The target is a YolD-like family protein from Paenibacillus macquariensis.

Target sequence: MNAVPKPSGKKSTVSRPKRDDFELEELAEKIGEAKESSKRLRFVVWRNNDLIEGIVTELEPATQRVHIQTRDNGLLKILFIDILRADNIE

Starting antibody Fv, numbered sequentially along each chain: VH: EVQLVESGGGLVQPGGSLRLSCAASGFNLKTKFIHWVRQAPGKGLEWVGWIYLPWRLSNYADSVKGRFTISADTSKNTAYLQMNSLRAEDTAVYYCARQDFVVDDSNELYLYLAYWGQGTLVTVSS VL: DIQMTQSPSSLSASVGDRVTITCRASQDIYKYLAWYQQKPGKAPKLLIYSASTLQSGVPSRFSGSGSGTDFTLTISSLQPEDFATYYCQQSLTDSWTFGQGTKVEIK

Here is the predicted structure of the unmutated complex.
């Protein structure tokens, strides 16, 4: 039986979801506005099953990292492209 | 197709001002870092500065800090370089360029300028 | 600011020659280095990013190597269309810098 190599759709470890430029711009702007207002957000982060809640304290242009001060896990420095979604907390 | 087109170059006296435009097409200017890079006649490339609109951040080379300002009009998908207090040494072809990135398996970020405009000439002379 | 110094400033070579251009950073920049090619009257064109990764559409005769402070661009077999000036550029910090350039002339 000759197996034809199956095109890989995704790795067994989840690949980073692709987002178009519009989605990334909206996310970047929301994070930038939250930093300015010290607004608390809920973040979904690639390869992190726990939701991260915190205040954006710094934005690093050279590394494109977002600094998030959390209640329980201290200060996190997360690569912008790894942030999948940022939600308002009701 | 990504394109960048500079305009607004010309002849200006020392101490004068000039505003350059960088019209972007094929992408939303708000989503990318936009750089200005200049090249004096017969000389090498000199980085001038960048802007990143979502975070309202910018940075400039020391040689232009305080005299040059990068801004944008998102409704026109256009970035600007406002040049004040111009000097003879500011004579150059001015390029705008879009920063792109890649992230490797170690989560390291690598940045580069993949898309450039054609340039616009600024001449500062009496 | 991080100073980028290229060597040589210019060179002349024949078609088919192996050409090597070096770039030295004034401090450790890891692999945050790109190479650009510029022909007279044209905008620069990206050749290599992350010190050694070839940009799509760039001929395989171009290669880059190095990390830290010392980097090399190599053209394995010089072609007539490779007559140009080559620039290295660091992106480690928020303030970018280019090397002064290396002009490659065909004999």
């Amino acid at each position: 039986m000759n197996a034809v190599p199956k095109p890989s759709g995704k790795k067994s470890t989840v690949s980073r979801p692709k987002r178009d430029d519009f989605e990334l711009e909206e996310l970047a702007e929301k994070i930038g506005e939250a930093k300015e207002s010290s607004k608390r957000l809920r973040f979904v982060v690639w390869r992190n099953n726990d939701l991260i809640e915190g205040i954006v304290t710094e934005l690093e242009p050279a590394t494109q990292r977002v600094h998030i001060q959390t209640r329980d896990n201290g200060l996190l420095k997360i690569l912008f492209i790894d942030i999948l979604r940022a939600d308002n907390i009701e | 197709e990504v394109q960048l087109v500079e305009s607004g170059g010309g002849l200006v006296q020392p101490g004068g001002s000039l505003r350059l435009s960088c019209a972007a097409s094929g992408f939303n200017l708000k989503t990318k870092f936009i750089h200005w890079v200049r090249q004096a006649p017969g000389k090498g490339l000199e980085w001038v500065g960048w802007i990143y609109l979502p975070w309202r951040l910018s940075n400039y080379a020391d040689s232009v800090k305080g005299r040059f300002t990068i801004s944008a009009d998102t409704s026109k998908n256009t970035a600007y370089l406002q040049m004040n207090s111009l000097r003879a040494e500011d004579t150059a072809v001015y390029y705008c360029a879009r920063q792109d990135f890649v992230v490797d398996d170690s989560n390291e970020l690598y940045l580069y300028l993949a898309y450039w405009g054609q340039g616009t000439l600024v001449t500062v002379s009496s | 600011d991080i100073q980028m110094t290229q060597s040589p400033s210019s060179l002349s070579a024949s078609v088919g020659d192996r050409v090597t251009i070096t770039c030295r950073a004034s401090q450790d920049i890891y692999k945050y280095l790109a190479w650009y090619q510029q022909k007279p009257g044209k905008a620069p064109k990206l050749l290599i990013y992350s010190a050694s990764t070839l940009q799509s559409g760039v001929p395989s005769r171009f290669s880059g190597s190095g990390s830290g402070t010392d980097f090399t661009l190599t053209i394995s077999s010089l072609q007539p269309e490779d007559f140009a000036t080559y620039y290295c550029q660091q992106s480690l910090t928020d303030s970018w810098t280019f090397g002064q350039g290396t002009k490659v002339e065909i004999k």

All structures here are modelled rather than measured, so read every effect on binding as a prediction.

The first step is light D94→E in CDR-L3, where the aspartate rests against target P61 and hydrogen bonds to the backbone of A62. The mutation is predicted to be neutral. Glutamate lies against both residues but gives up the hydrogen bond, plausibly an even trade. The starting design remains the parent.

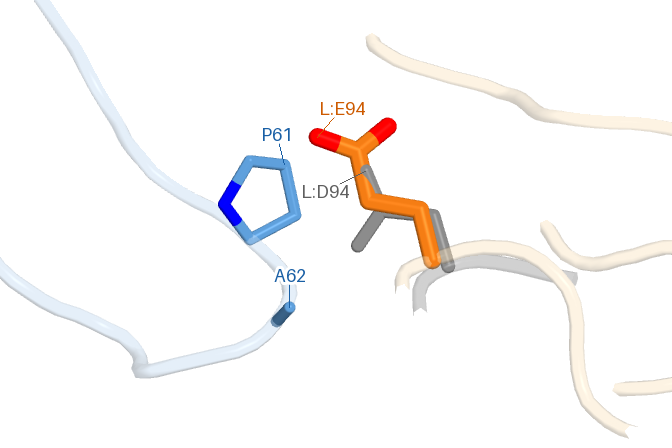
Light D94→E beside target P61 and A62, with the old side chain gray, the new one orange and target residues blue. Throughout, dashed lines are the polar contacts of just the one model drawn; only those that persist from model to model count as bonds in the text.

Heavy F27→E replaces a CDR-H1 phenylalanine that only grazes target D21. This is predicted to impair binding, and the variant cannot be placed reliably on the target. So faint a contact explains little. The ring may support its own loop, or a new acid may be unwelcome near D21.

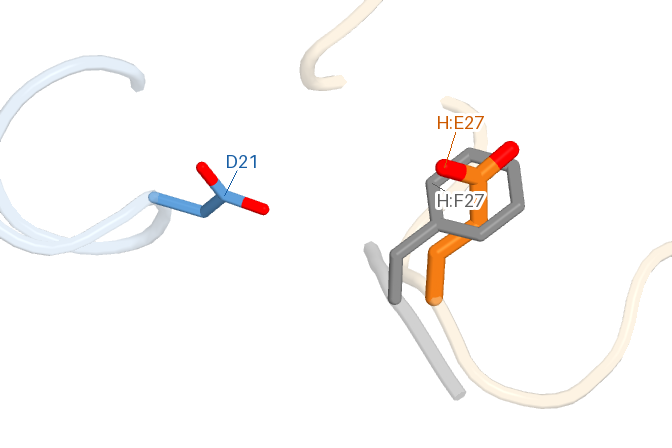
Heavy F27→E near target D21.

Heavy P54→L and N107→D come together. P54, in CDR-H2, sits against A28 on a target helix, while N107, in CDR-H3, hydrogen bonds to target R16 and D82. The result is a large predicted loss, with no dependable binding geometry. Aspartate cannot donate a side-chain hydrogen bond as asparagine does and could repel D82, but this step cannot separate the two mutations.

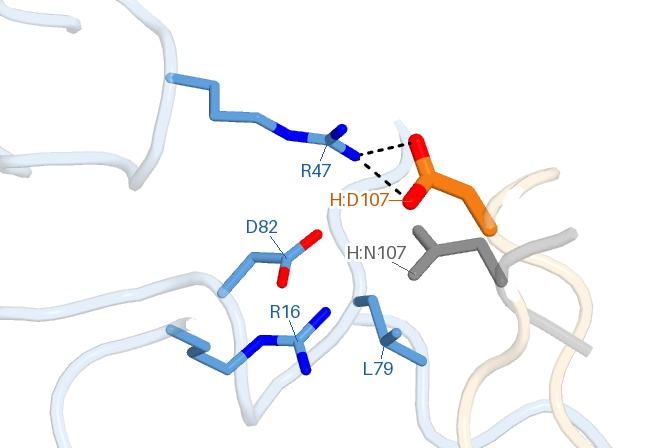
Heavy N107→D with target R16, R47, L79 and D82.

Next, heavy P54→L is paired with heavy L57→T. Both sit in CDR-H2, where the proline meets target A28 and the leucine meets target P61. The pair is predicted to be strongly deleterious and leaves the orientation of the Fv uncertain. Threonine offers P61 less nonpolar surface, though the change at 54 could also contribute.

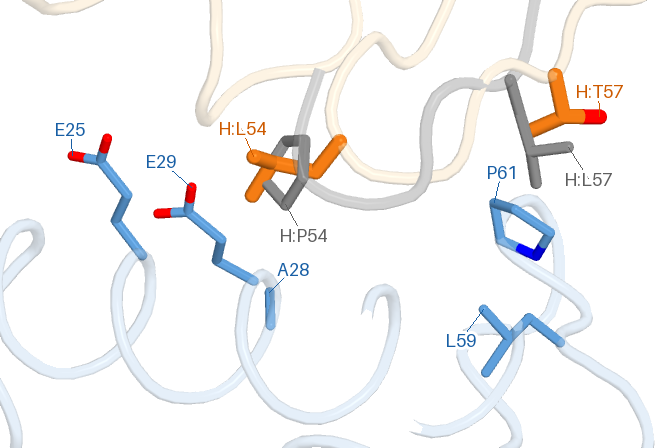
Heavy P54→L and L57→T with target E25, A28, E29, L59 and P61.

Heavy F101→P and N107→G remove two CDR-H3 side chains: the ring against target I81 and the amide bonded to target R16 and D82. Predicted binding is essentially unchanged. The proline just brushes target Q64, and the glycine skims R65 and L79. Meanwhile heavy V103 takes up the contact with I81, and heavy D105 forms a backbone hydrogen bond with target R47. The loop seems able to compensate by rearranging, but neither mutation is kept.

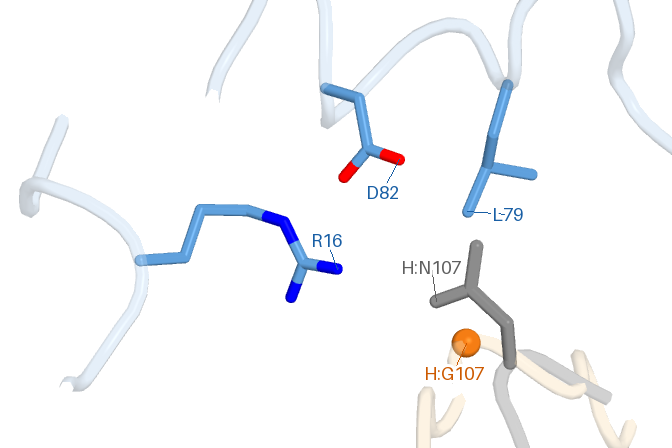
Heavy N107→G with target R16, L79 and D82.

Heavy L57→F and L109→H put rings in place of two leucines, one against target P61 and the other, in CDR-H3, against target T63 and Q64. The modelled interface deteriorates sharply, and no trustworthy arrangement emerges. Either rigid ring might fit poorly where a leucine lay close to the target.

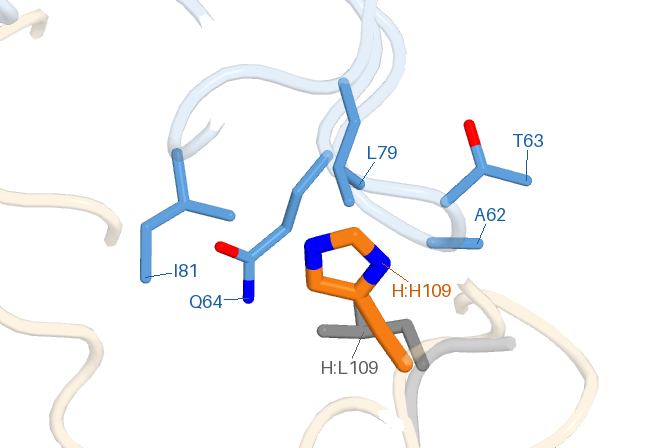
Heavy L109→H, with the variant overlaid on the parent's pose, beside target A62, T63, Q64, L79 and I81.

Heavy F101→M and L109→T change the CDR-H3 residues that cover target I81 and target T63 and Q64, respectively. This combination is predicted to improve binding and becomes the parent. Methionine keeps I81 and also reaches Q64. Threonine stays against Q64 while hydrogen bonding to R65 and the backbone of T63. Elsewhere, heavy R56 meets target E33, while heavy F33 leaves target Q64 and heavy W55 leaves target V66. A small hydroxyl-bearing residue plausibly suits this polar patch better than leucine, although the gain belongs to the pair.

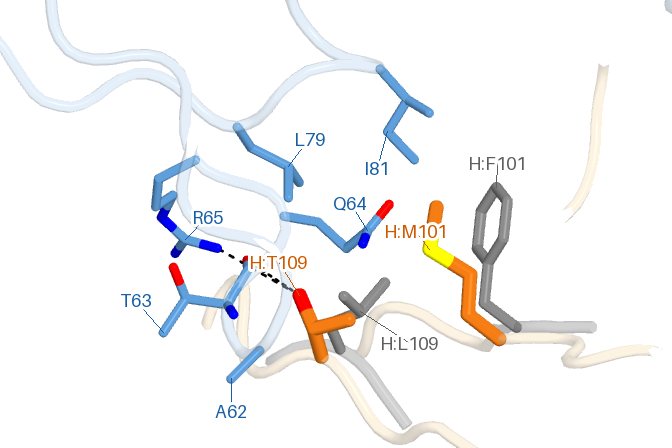
Heavy L109→T and F101→M with target A62, T63, Q64, R65, L79 and I81.

Heavy L111→Y and light D94→T approach one target loop from both chains. L111, in CDR-H3, leans on target A62, and D94 touches target P61 and bonds to the A62 backbone. Together they are predicted to diminish binding greatly, with no reliable placement of the Fv. Tyrosine may crowd the loop, or threonine may fail to supply what either acid offered at light 94.

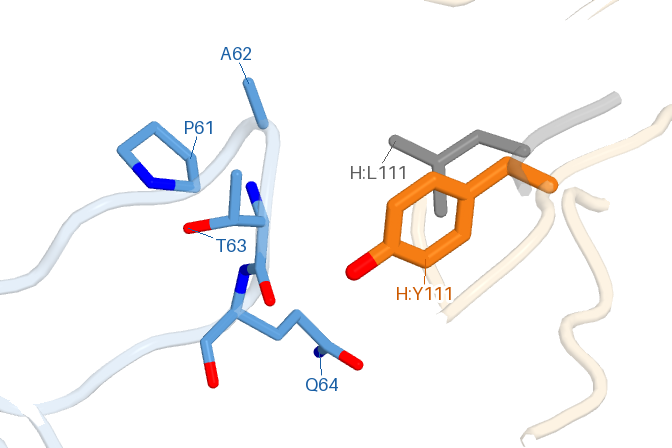
Heavy L111→Y with target P61, A62, T63 and Q64.

The same loop is involved in heavy L57→Y and L111→I, whose original leucines contact target P61 and A62, respectively. A large loss is predicted, and the complex is too uncertain to read contacts from. Tyrosine adds bulk and isoleucine moves the branch next to the backbone, so either could spoil a close fit.

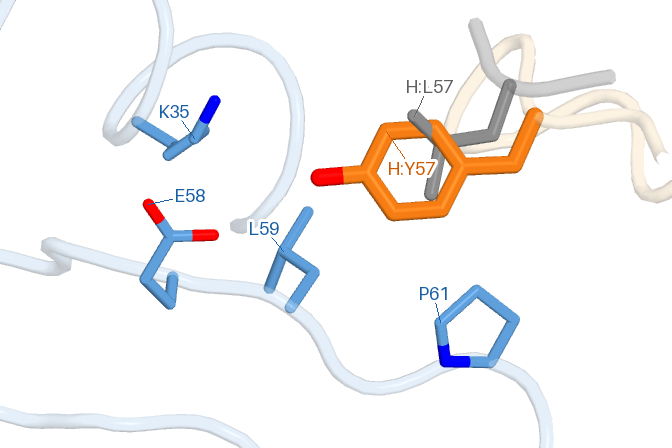
Heavy L57→Y with target K35, E58, L59 and P61.

Heavy N107→I is tested alone. In the current parent, the asparagine makes a backbone hydrogen bond with target R65 and also bonds to target D82. The mutation is predicted to be deleterious. Isoleucine keeps only a glancing contact with R65, and heavy R56 slips off target E33. Since glycine was tolerated in an earlier pair, lost bonds may not be the whole reason: a branched, oily side chain probably sits badly among these charges or restricts the loop.

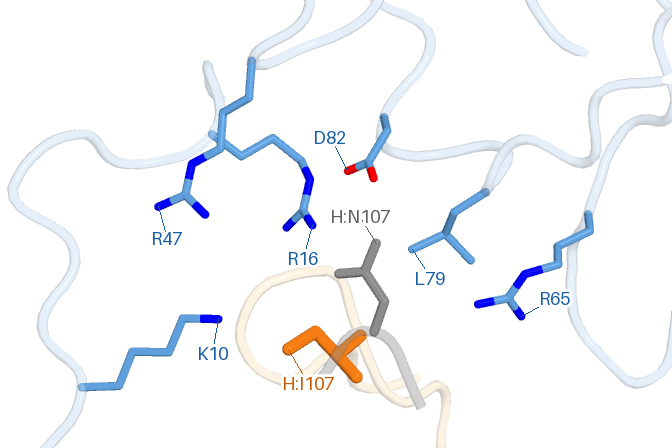
Heavy N107→I with target K10, R16, R47, R65, L79 and D82.

Heavy M101→K and T109→Y replace the methionine against target Q64 and I81 and the threonine that touches Q64 and bonds to T63 and R65. The modelled interface deteriorates. Lysine only skims target Q64 and F80, while tyrosine spreads over Q64, L79 and I81 without the threonine's hydrogen bonds. Heavy V103 loses target L79, heavy N107 loses its bond to target R65, and heavy R56 leaves target E33. The ring may be displacing its neighbors, and a charge at 101 may be a poor match for nonpolar I81.

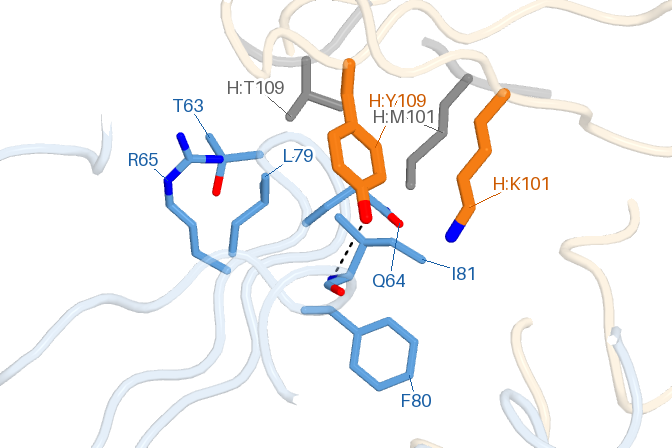
Heavy T109→Y and M101→K with target T63, Q64, R65, L79, F80 and I81.

Heavy L53→H and T109→H alter a CDR-H2 leucine that brushes target E29 and, again, the threonine bonded to target T63 and R65. The pair is predicted to impair binding severely. H53 still makes little contact with E29. H109 rests on T63 and bonds to the A62 backbone instead, losing Q64 and R65. Heavy F33 regains target Q64, but heavy R56 loses its salt bridges to target E33 and E36. The larger residue at 109 may shift the whole Fv, though H53 cannot be ruled out.

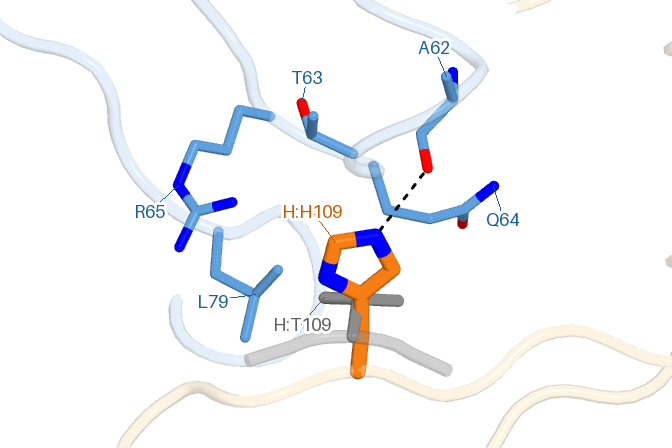
Heavy T109→H with target A62, T63, Q64, R65 and L79.

Heavy P54→L now appears by itself, replacing the proline that touches target A28. It is predicted to boost binding, and the variant becomes the parent. Leucine keeps A28 and extends to target E25 and F80. In CDR-H1, heavy N28 now lies against target D21 and hydrogen bonds to D21 and E25, while heavy T31 leaves E25 and heavy R56 loses target E33. The longer side chain probably fills a nonpolar space between the helix and F80. This casts suspicion on its earlier partners, N107→D and L57→T, although those were tested on a different parent.

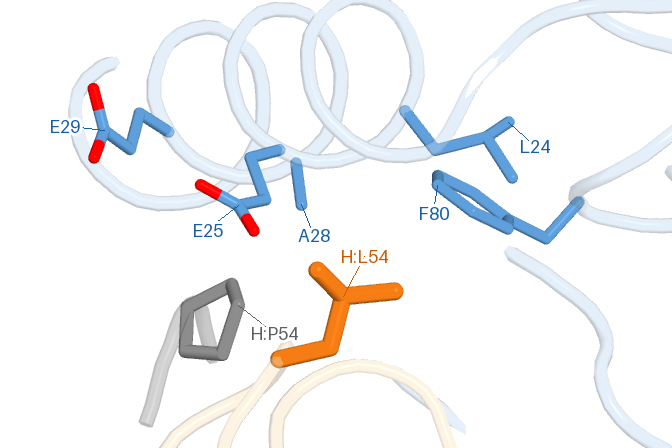
Heavy P54→L with target L24, E25, A28, E29 and F80.

Heavy W55→E swaps out the neighboring CDR-H2 tryptophan, which spans target L59, E60, Q64 and F80. The predicted loss is large, and the Fv finds no well-defined position. Glutamate cannot match the ring's broad nonpolar face, and it would bring a negative charge close to E60.

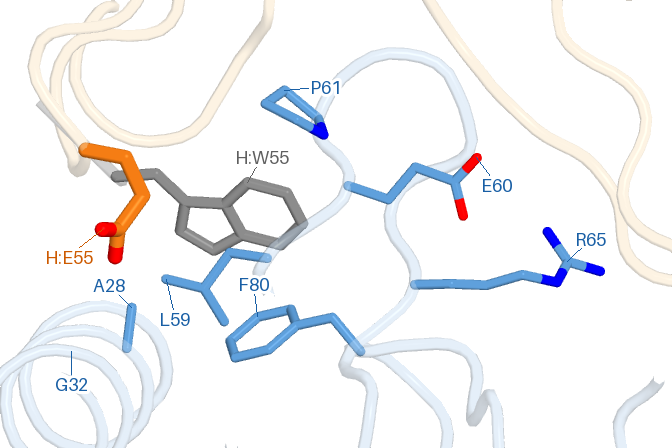
Heavy W55→E with target A28, G32, L59, E60, P61, R65 and F80.

Heavy Y52→Q and W55→Q replace two CDR-H2 aromatics: a tyrosine in light contact with target Q64, and the same tryptophan over target L59, E60, Q64 and F80. This is predicted to be strongly deleterious, again without a dependable model of the complex. Glutamine is uncharged, so the two results at 55 together suggest that the missing ring matters beyond any repulsion, though losing Y52 may add to the cost.

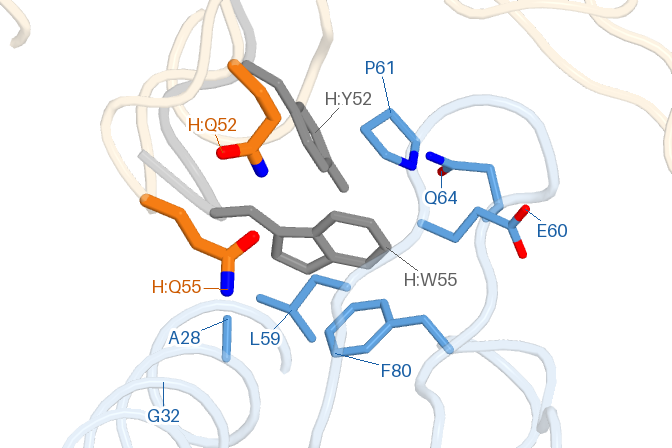
Heavy W55→Q and Y52→Q, with the variant overlaid on the parent's pose, beside target A28, G32, L59, E60, P61, Q64 and F80.

Heavy L54→I and L57→K change the leucine against target E25, A28 and F80 and the one against target P61. The modelled interface deteriorates markedly, leaving the binding geometry unresolved. Isoleucine may be the wrong shape for its space, and lysine puts a charge at a nonpolar contact. Every replacement of L57 has accompanied a large predicted loss, but always alongside another mutation.

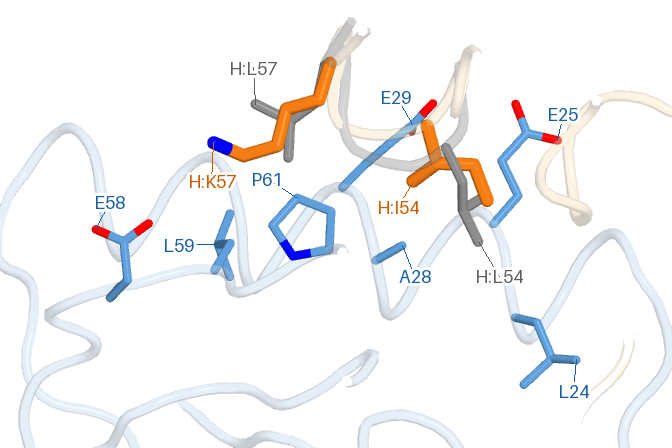
Heavy L54→I and L57→K with target L24, E25, A28, E29, E58, L59 and P61.

Heavy T109→L restores the starting residue in place of a threonine that, in this parent, hydrogen bonds to the backbone of target T63. The reversion is predicted to diminish binding sharply. Leucine contacts target T63, Q64 and L79 but has no hydroxyl for that bond. CDR-H1 shifts too: heavy N28 and T31 leave target D21, and T31 moves to E25. A new salt bridge from heavy K30 to target E29 and a hydrogen bond from heavy N107 to target D82 do not compensate. This step isolates the value of T109, whose small size and hydroxyl probably help set the pose.

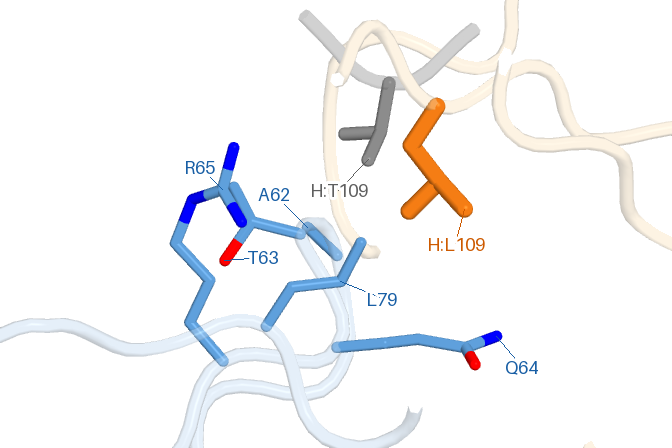
Heavy T109→L with target A62, T63, Q64, R65 and L79.

Heavy L54→V shortens the side chain that reaches target E25, A28 and F80. The outcome is a large predicted loss. Valine touches A28 and E29 but misses E25 and F80. Heavy N28 and T31 again leave target D21, even as T31 gains E25 and heavy K30 forms a salt bridge with target E29. Reaching F80 seems to take the length and shape of leucine, which neither proline nor valine has.

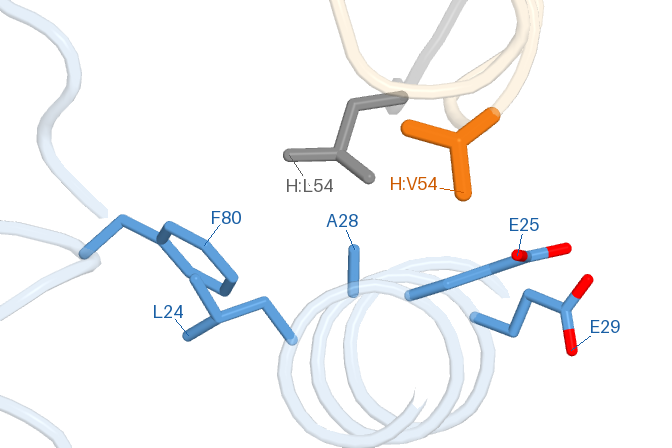
Heavy L54→V with target L24, E25, A28, E29 and F80.

The best design therefore carries heavy P54→L, F101→M and L109→T, with the light chain unchanged. It is predicted to bind far better than the start, and its modelled interface is of moderate confidence.

Final sequence: VH: EVQLVESGGGLVQPGGSLRLSCAASGFNLKTKFIHWVRQAPGKGLEWVGWIYLLWRLSNYADSVKGRFTISADTSKNTAYLQMNSLRAEDTAVYYCARQDMVVDDSNETYLYLAYWGQGTLVTVSS VL: DIQMTQSPSSLSASVGDRVTITCRASQDIYKYLAWYQQKPGKAPKLLIYSASTLQSGVPSRFSGSGSGTDFTLTISSLQPEDFATYYCQQSLTDSWTFGQGTKVEIK

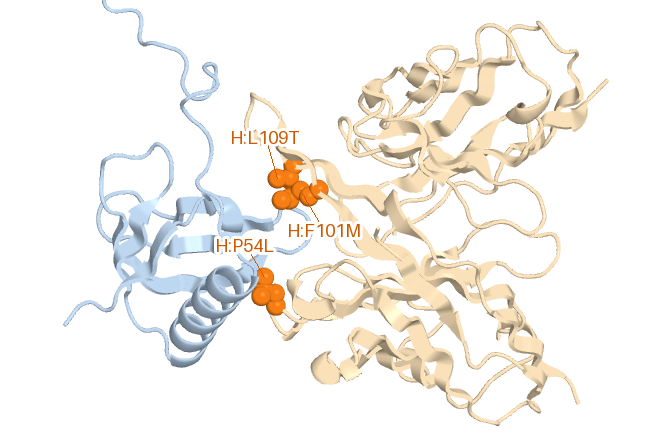
The whole final complex, with the target pale blue, the binder pale orange and the side chains that differ from the start as orange spheres.

The predictions favor a binder that covers the target's nonpolar patch with CDR-H2 and meets the adjacent backbone with a small polar residue from CDR-H3. The clearest preferences are leucine at heavy 54, reaching target A28 and F80, tryptophan at heavy 55, across target L59 and F80, and threonine at heavy 109, bonded to the backbone of target T63.

Around that core, the models favor keeping heavy L57 on target P61 and heavy L111 on target A62, though this evidence comes only from paired mutations. Heavy F33 and W50 also cover P61, and heavy V103 covers target L79. Heavy 107 appears to suit asparagine or glycine near target R65, and light 94 accepts either acid. Methionine at heavy 101 sits against target Q64, but its own contribution was never isolated. The stronger predicted designs also keep CDR-H1 in touch with target D21.

The predictions argue against charged or polar replacements for heavy W55, valine at heavy 54, leucine or rings at heavy 109, isoleucine at heavy 107 and glutamate at heavy 27. Extra contacts at the edge, even a salt bridge, did not make up for a poorer modelled fit at 54 or 109.